Editing a nanobody against a sesame pentatricopeptide repeat protein

The binder covered a largely helical surface of a pentatricopeptide repeat-containing protein from Sesamum, where nonpolar and basic side chains lay near a stretch rich in aspartate. Every structure and outcome here was computed, and no binder was made or tested.

Target sequence: MRELGLMRDLLSYNHVLGLYASDGRYKDAVATFDEMLKSLIKPDDSTFKSLGIILLKCGVPKNAIEKLELIRKEDTERGLQAWTSTLSSVIDMDDDVTDDDV

Starting nanobody: QVQLQESGGGLVQAGGSLRLSCAVSGITVSEAVSYWYRQAPGKQRELVAIINYVGRTRYADSAKGRFTISRDNTKNTVYLQMDNLKPEDTAVYYCNAKEAADSYWGQGTQVTVSS

Predicted starting complex, target first:
């Protein structure tokens, strides 16, 4: 996991996210996205392109990824929750089973 | 219309086994993440098992080593094999499927384990 101290802007987050996605460091990519959201940096289409590539490489069907993107464009908060839940389902962040459908 | 229909519950003696089925229509189970939950009387609903898009599974600590979630994509059905059942496994068991942002629930099936 890469620690940058403070990442303050969208371009920096997207760059790091893209590097982690291309390196197959999917846990680090998800952590970067989570930090972006907690820092109140609004993700953009480039953000979700990188996340979509990760999901595809993890075996998520393309039409499921397309549905996630459609929902995000219609309802940002609902879409972010769905993207986060889907990422958690395919990328092992810890062994505990949690109910994250809330 | 999306429907999830659980079956396979019933009364079983401690140490026994049951296989729960969740027949799904209206969505494709390989395009959803599927879950089993349970709720005992007077308790909050708790997650039991997850199976994701690629068949990777996770279990609550209470289920590890005894329960197995699986999926048959040709039958569009999700299963929970429950072995070495204990009285504390007595609950209504629910299947749940999340397709993108949509969450679908079955009606539940009662499992009762006698000592």
């Amino acid at each position: 996991m890469r620690e940058l101290g403070l990442m303050r802007d969208l371009l920096s987050y997207n760059h790091v996210l893209g590097l982690y996605a291309s390196d197959g460091r999917y846990k680090d990519a998800v952590a970067t996205f989570d930090e972006m959201l907690k820092s109140l940096i609004k993700p953009d289409d480039s953000t979700f392109k990188s996340l979509g590539i990760i999901l595809l490489k993890c075996g998520v069907p393309k039409n499921a990824i397309e549905k996630l993107e459609l929902i995000r464009k219609e309802d940002t908060e609902r879409g972010l929750q769905a993207w986060t839940s889907t990422l958690s389902s395919v990328i092992d962040m810890d062994d505990d089973v949690t109910d994250d459908d809330v | 219309q999306v429907q999830l229909q659980e079956s396979g519950g019933g009364l079983v003696q401690a140490g026994g086994s049951l296989r729960l089925s969740c027949a799904v229509s209206g969505i494709t189970v390989s395009e959803a993440v599927s879950y089993w939950y349970r709720q005992a009387p007077g308790k909050q609903r708790e997650l039991v098992a997850i199976i994701n898009y690629v068949g990777r599974t996770r279990y609550a600590d209470s289920a590890k080593g005894r329960f197995t979630i699986s999926r048959d994509n040709t039958k569009n059905t999700v299963y929970l094999q429950m072995d070495n059942l204990k009285p504390e496994d007595t609950a209504v068991y629910y299947c749940n499927a999340k397709e993108a942002a949509d969450s679908y629930w079955g009606q539940g099936t009662q499992v009762t384990v006698s000592s």

Residues are numbered sequentially along each chain, without an antibody numbering scheme. Each round edited the incumbent, the best design so far.

Round 1 combined Y59F in CDR2 with D102E in CDR3, and predicted affinity stayed about the same. The longer acid kept the salt bridge to target R78. Binder Y59 had only grazed target V97 and phenylalanine made no lasting contact, so the interface changed little. Neither edit was kept.

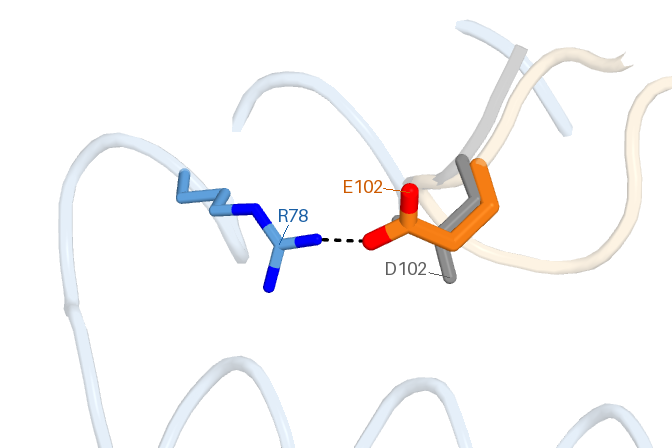
D102E beside target R78, with the old side chain gray, the new one orange and target residues blue. Only one of the repeated predictions is pictured each time, with dashes for its possible hydrogen bonds; a bond that most other predictions lack is treated as absent in the text.

Round 2 paired K98Y with A101I in CDR3, and modeled binding fell far below the incumbent's. Binder A101 had rested against target I71 and R78, while K98 had no stable partner. The variant could not be placed reliably on the target, leaving the blame unassigned.

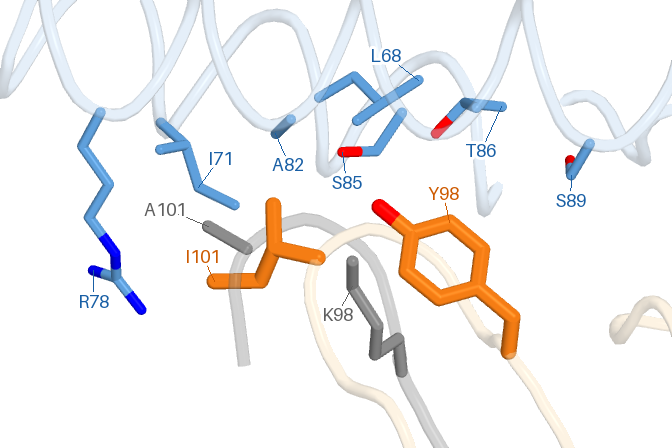
A101I and K98Y with target residues including L68, I71 and R78.

In round 3, modeling suggested that Y53F with A101I lost much of the affinity. Binder Y53, in CDR2, had lain on a largely nonpolar patch of target V60, P61, T86 and V90. Again no dependable pose emerged. Suspicion fell on the branched isoleucine common to both rounds, although it was never tried alone.

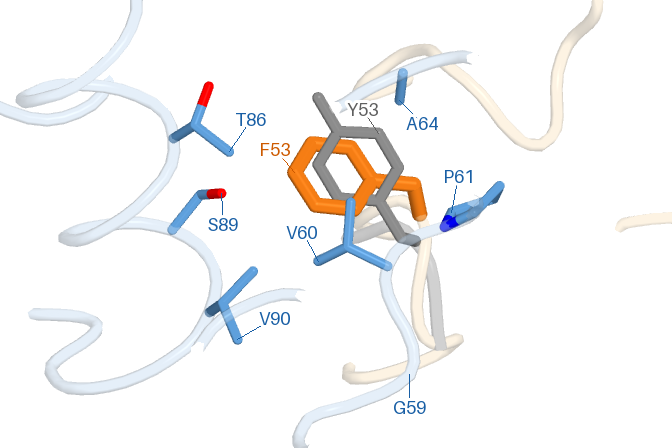
Y53F with target residues including V60, P61, T86 and V90.

The round 4 variant, R58K with A101L, was predicted to perform on par with the incumbent. In CDR2, arginine had merely brushed target V97, whereas lysine packed against target D95 and V97 and formed a salt bridge with target D101. Leucine lay against target R78, Q81 and A82, giving up I71, and binder D102 lost its salt bridge. Gains and losses may have canceled, and the starting design remained the incumbent.

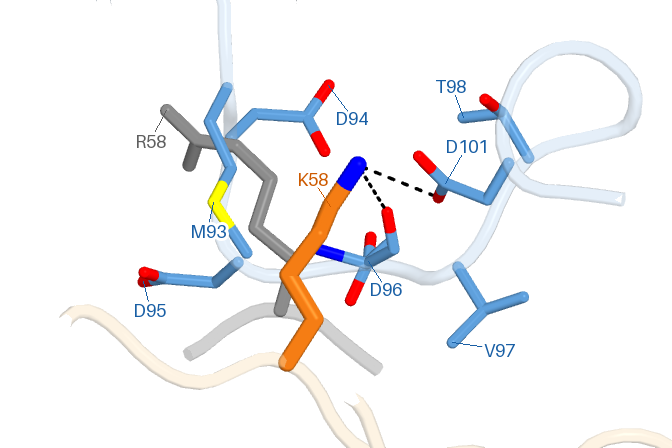
R58K with target M93 through T98 and D101.

In round 5, S30N with R58K made for a better predicted binder. Position 30, in CDR1, only skimmed target P61 before and after. K58 now ran along target M93 through V97 and hydrogen-bonded to the D94 backbone, a plausible fit for a flexible cation on an acidic stretch. Binder Y53 traded target P61 for A64 and a hydrogen bond to T86, and binder V54 reached target V60. The contacts pointed toward the lysine, but the edits were not separated. Both were carried forward.

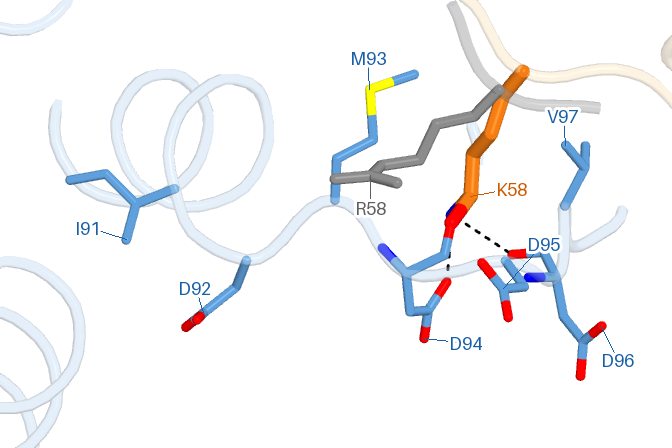
R58K with target I91 through V97.

Round 6 introduced N52L and Y59V in CDR2, with an unfavorable computed effect on binding. Binder N52 had hydrogen-bonded to the backbone of target S89. Leucine packed against target S89 and M93 but could not supply that bond, and valine lost the faint touch on target V97. Binder Y53 also lost its bond to target T86. The missing hydrogen bonds may have outweighed the new packing.

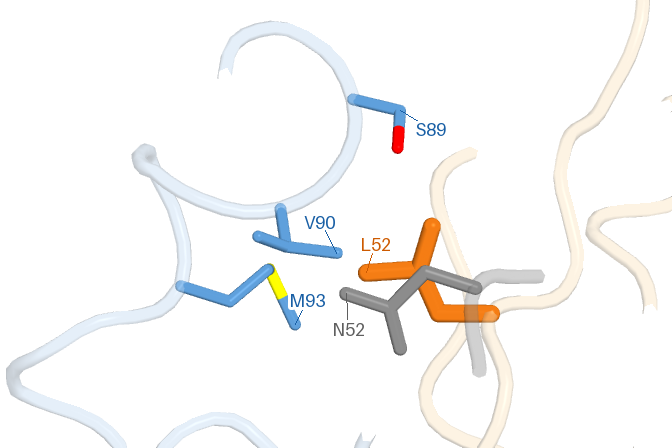
N52L with target S89, V90 and M93.

With E31D in round 7, affinity was expected to decrease. This CDR1 glutamate had packed against target P61 and A64 and hydrogen-bonded to N63. Aspartate, one methylene shorter, scarcely reached any of them, suggesting that length mattered even with the charge preserved.

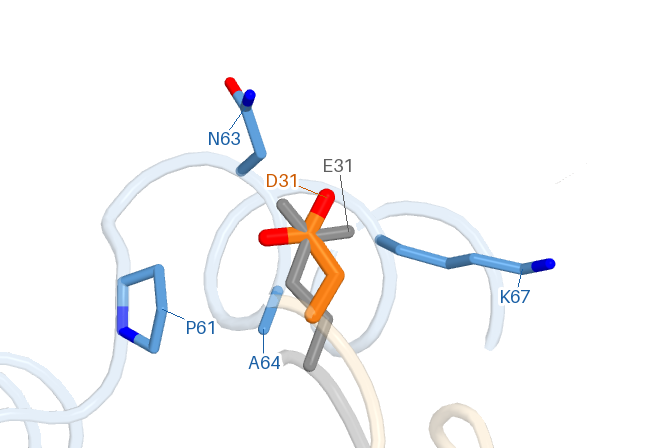
E31D with target P61, N63, A64 and K67.

In round 8, the A101W variant's predicted binding badly underperformed the incumbent's, and no reliable pose was found. The large, rigid indole probably could not fit where alanine's methyl group had met target I71 and R78.

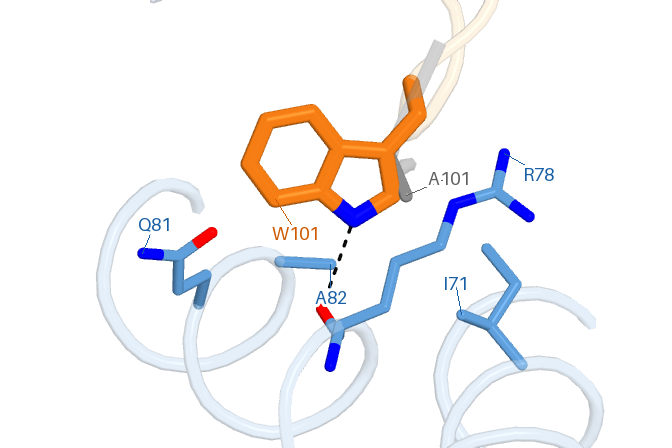
A101W with target I71, R78, Q81 and A82.

Modeling of A101S in round 9 indicated that the binder lost affinity. Serine hydrogen-bonded to target R78 but gave up the packing against I71 and R78. The site seemed to prefer nonpolar contact, with shape also counting, since leucine had been tolerated alongside R58K and tryptophan had not been on its own.

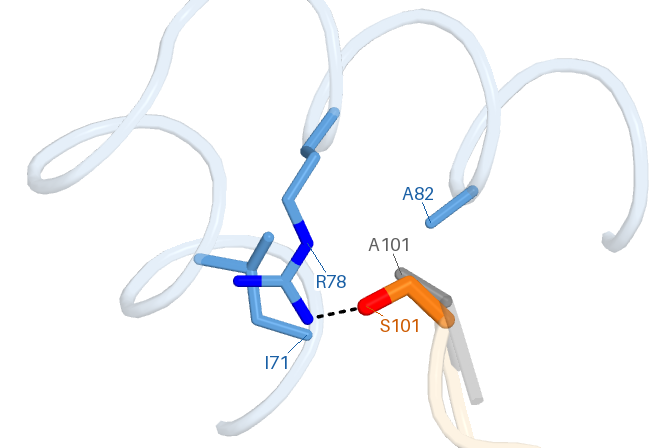
A101S with target I71, R78 and A82.

The K98N variant of round 10 was computed to bind less well than the incumbent. Neither side chain held a steady contact with the target. Binder D102 gained a salt bridge to target K67 while binder Y53 lost its bond to target T86, so the effect was presumably indirect, perhaps through the shape of CDR3.

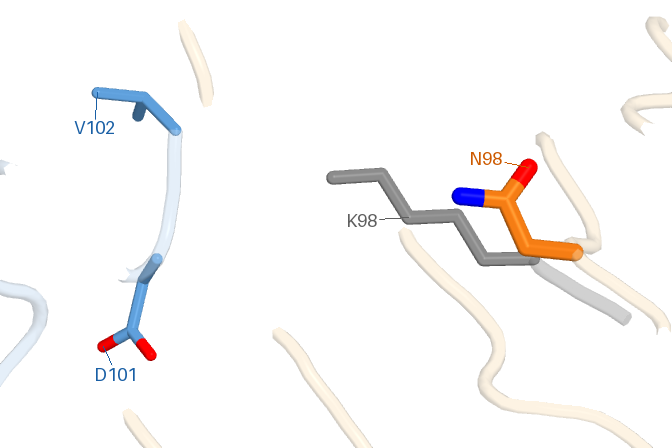
Binder edit K98N with the target's D101 and V102.

In round 11, N52Y produced a stronger binder in the model. Tyrosine exchanged the hydrogen bond to target S89 for packing against target D92 and M93, and the pose shifted. Binder K58 gained a hydrogen bond to the target D92 backbone, Y53 returned to target P61, and A101 reached target A82. Binder Y53 left target A64 and T86, and framework residue L47 left target V97. A ring lying against methionine may have repaid these losses in a way leucine could not. N52Y joined the incumbent.

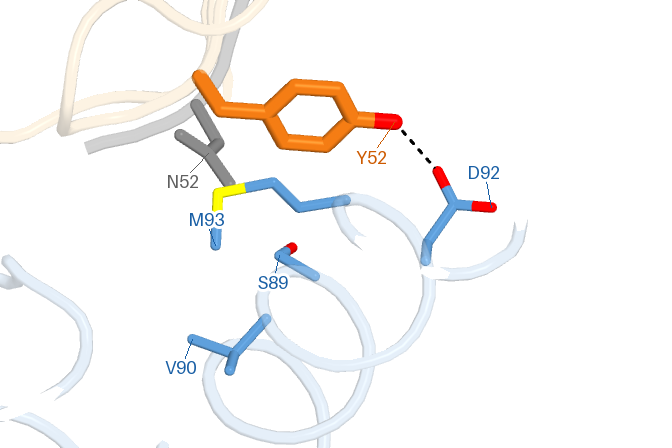
N52Y with target S89, V90, D92 and M93.

Round 12 tried K58N, and its predicted effect was unfavorable. Lysine had hydrogen-bonded to the backbone of target D92 and D95 and packed against M93 and D96. Asparagine only grazed D96, apparently lacking the reach and charge that suited this stretch.

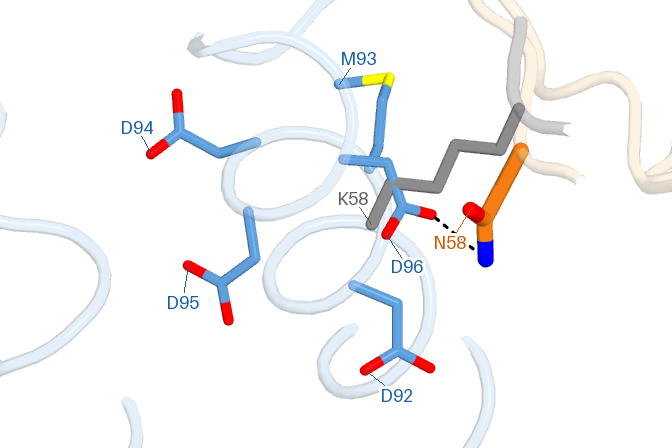
K58N with target D92 through D96.

Given T57N and D102V in round 13, affinity was predicted to increase. Binder position 57, in CDR2, had no steady target contact in either form. Valine gave up the salt bridge to target R78 without finding another partner, and binder A101 lost target A82. These contacts did not explain the gain, though the salt bridge was evidently dispensable here. Both edits were retained.

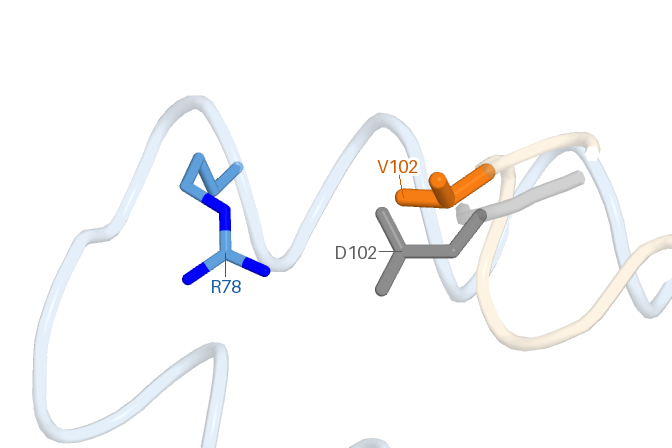
D102V beside target R78.

In round 14, modeled binding of the Y52F variant fell far short of the incumbent's. Phenylalanine still packed against target D92 and M93, and binder K58 and A101 even added contacts with target V97 and A82, respectively. The tyrosine hydroxyl therefore seemed important, although the contacts did not reveal why.

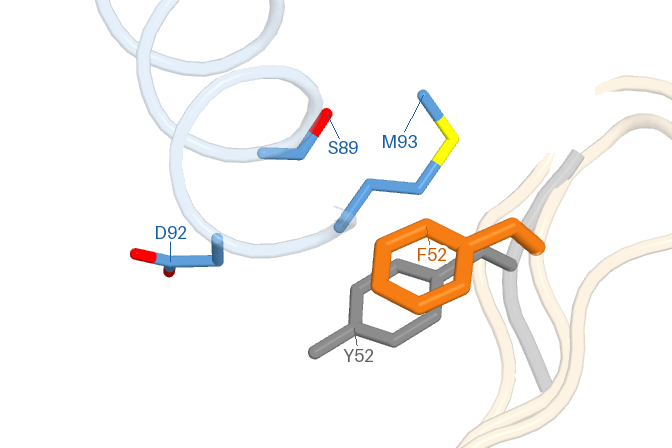
Y52F with target S89, D92 and M93.

Upon Y52S in round 15, modeling suggested a large loss of affinity, with no trustworthy pose. Serine offered a hydroxyl but no ring to lay against target D92 and M93. Together with the phenylalanine result, this implied that tyrosine's advantage required both.

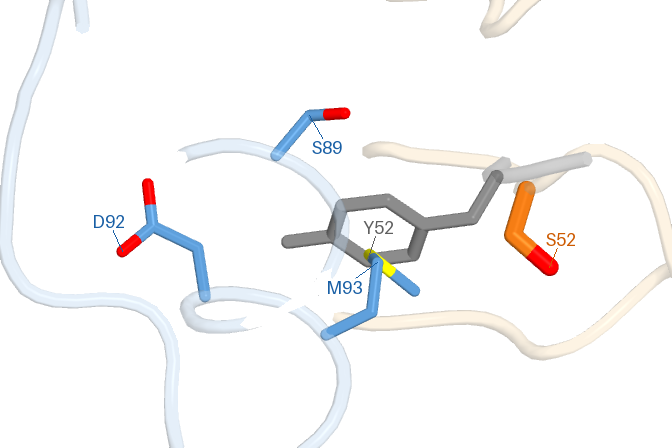
Y52S with target S89, D92 and M93.

The round 16 variant, R56F, was predicted to perform far worse than the incumbent and could not be positioned with confidence. This CDR2 arginine had formed a salt bridge with target D92 in the starting design but by now only brushed target D94. Its positive charge may still have complemented the acidic stretch, which an uncharged ring would not.

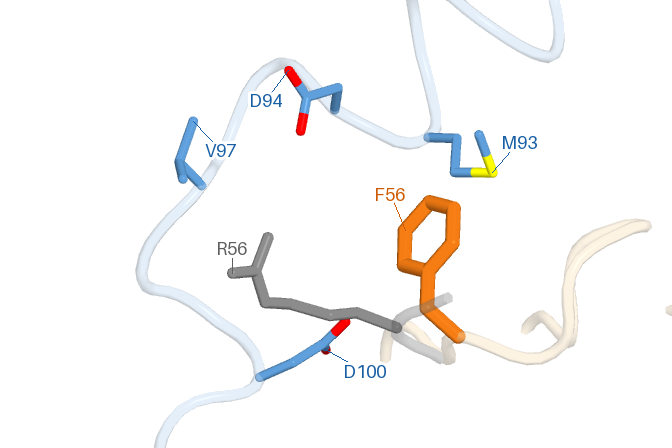
R56F, laid onto the earlier design's pose, with target M93, D94, V97 and D100.

The best design came from round 13 and carried S30N, N52Y, T57N, R58K and D102V. It had a confidently modeled interface and was predicted to bind far better than the start.

Final nanobody: QVQLQESGGGLVQAGGSLRLSCAVSGITVNEAVSYWYRQAPGKQRELVAIIYYVGRNKYADSAKGRFTISRDNTKNTVYLQMDNLKPEDTAVYYCNAKEAAVSYWGQGTQVTVSS

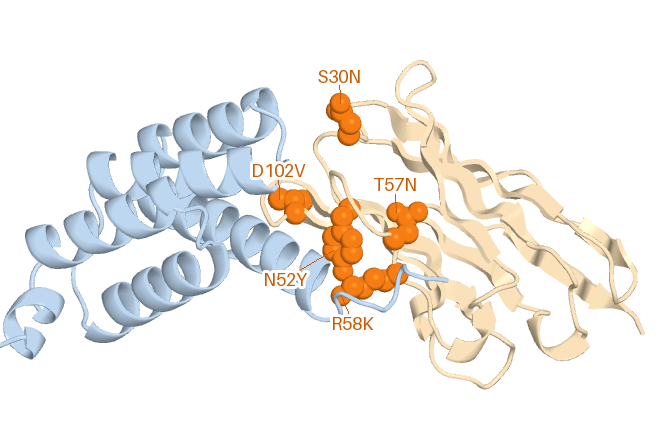
The final complex, with the target pale blue, the binder pale orange and side chains differing from the start as orange spheres.

The predictions favored a binder with tyrosine at 52 against target D92 and M93, flanked by long cations, K58 and R56, toward the acidic stretch. Binder Y53 and V54 covered target G59 through P61, and E31 needed its full length to reach target P61 and A64. Binder E99, never varied, paired with target K67, while a small nonpolar A101 finished against target Q81. The predictions disfavored removing the ring or hydroxyl at binder position 52, shortening E31, and placing tryptophan, serine or probably isoleucine at 101. They also argued against the uncharged replacements tried for R56, K58 and K98, even where the original side chain made little direct contact.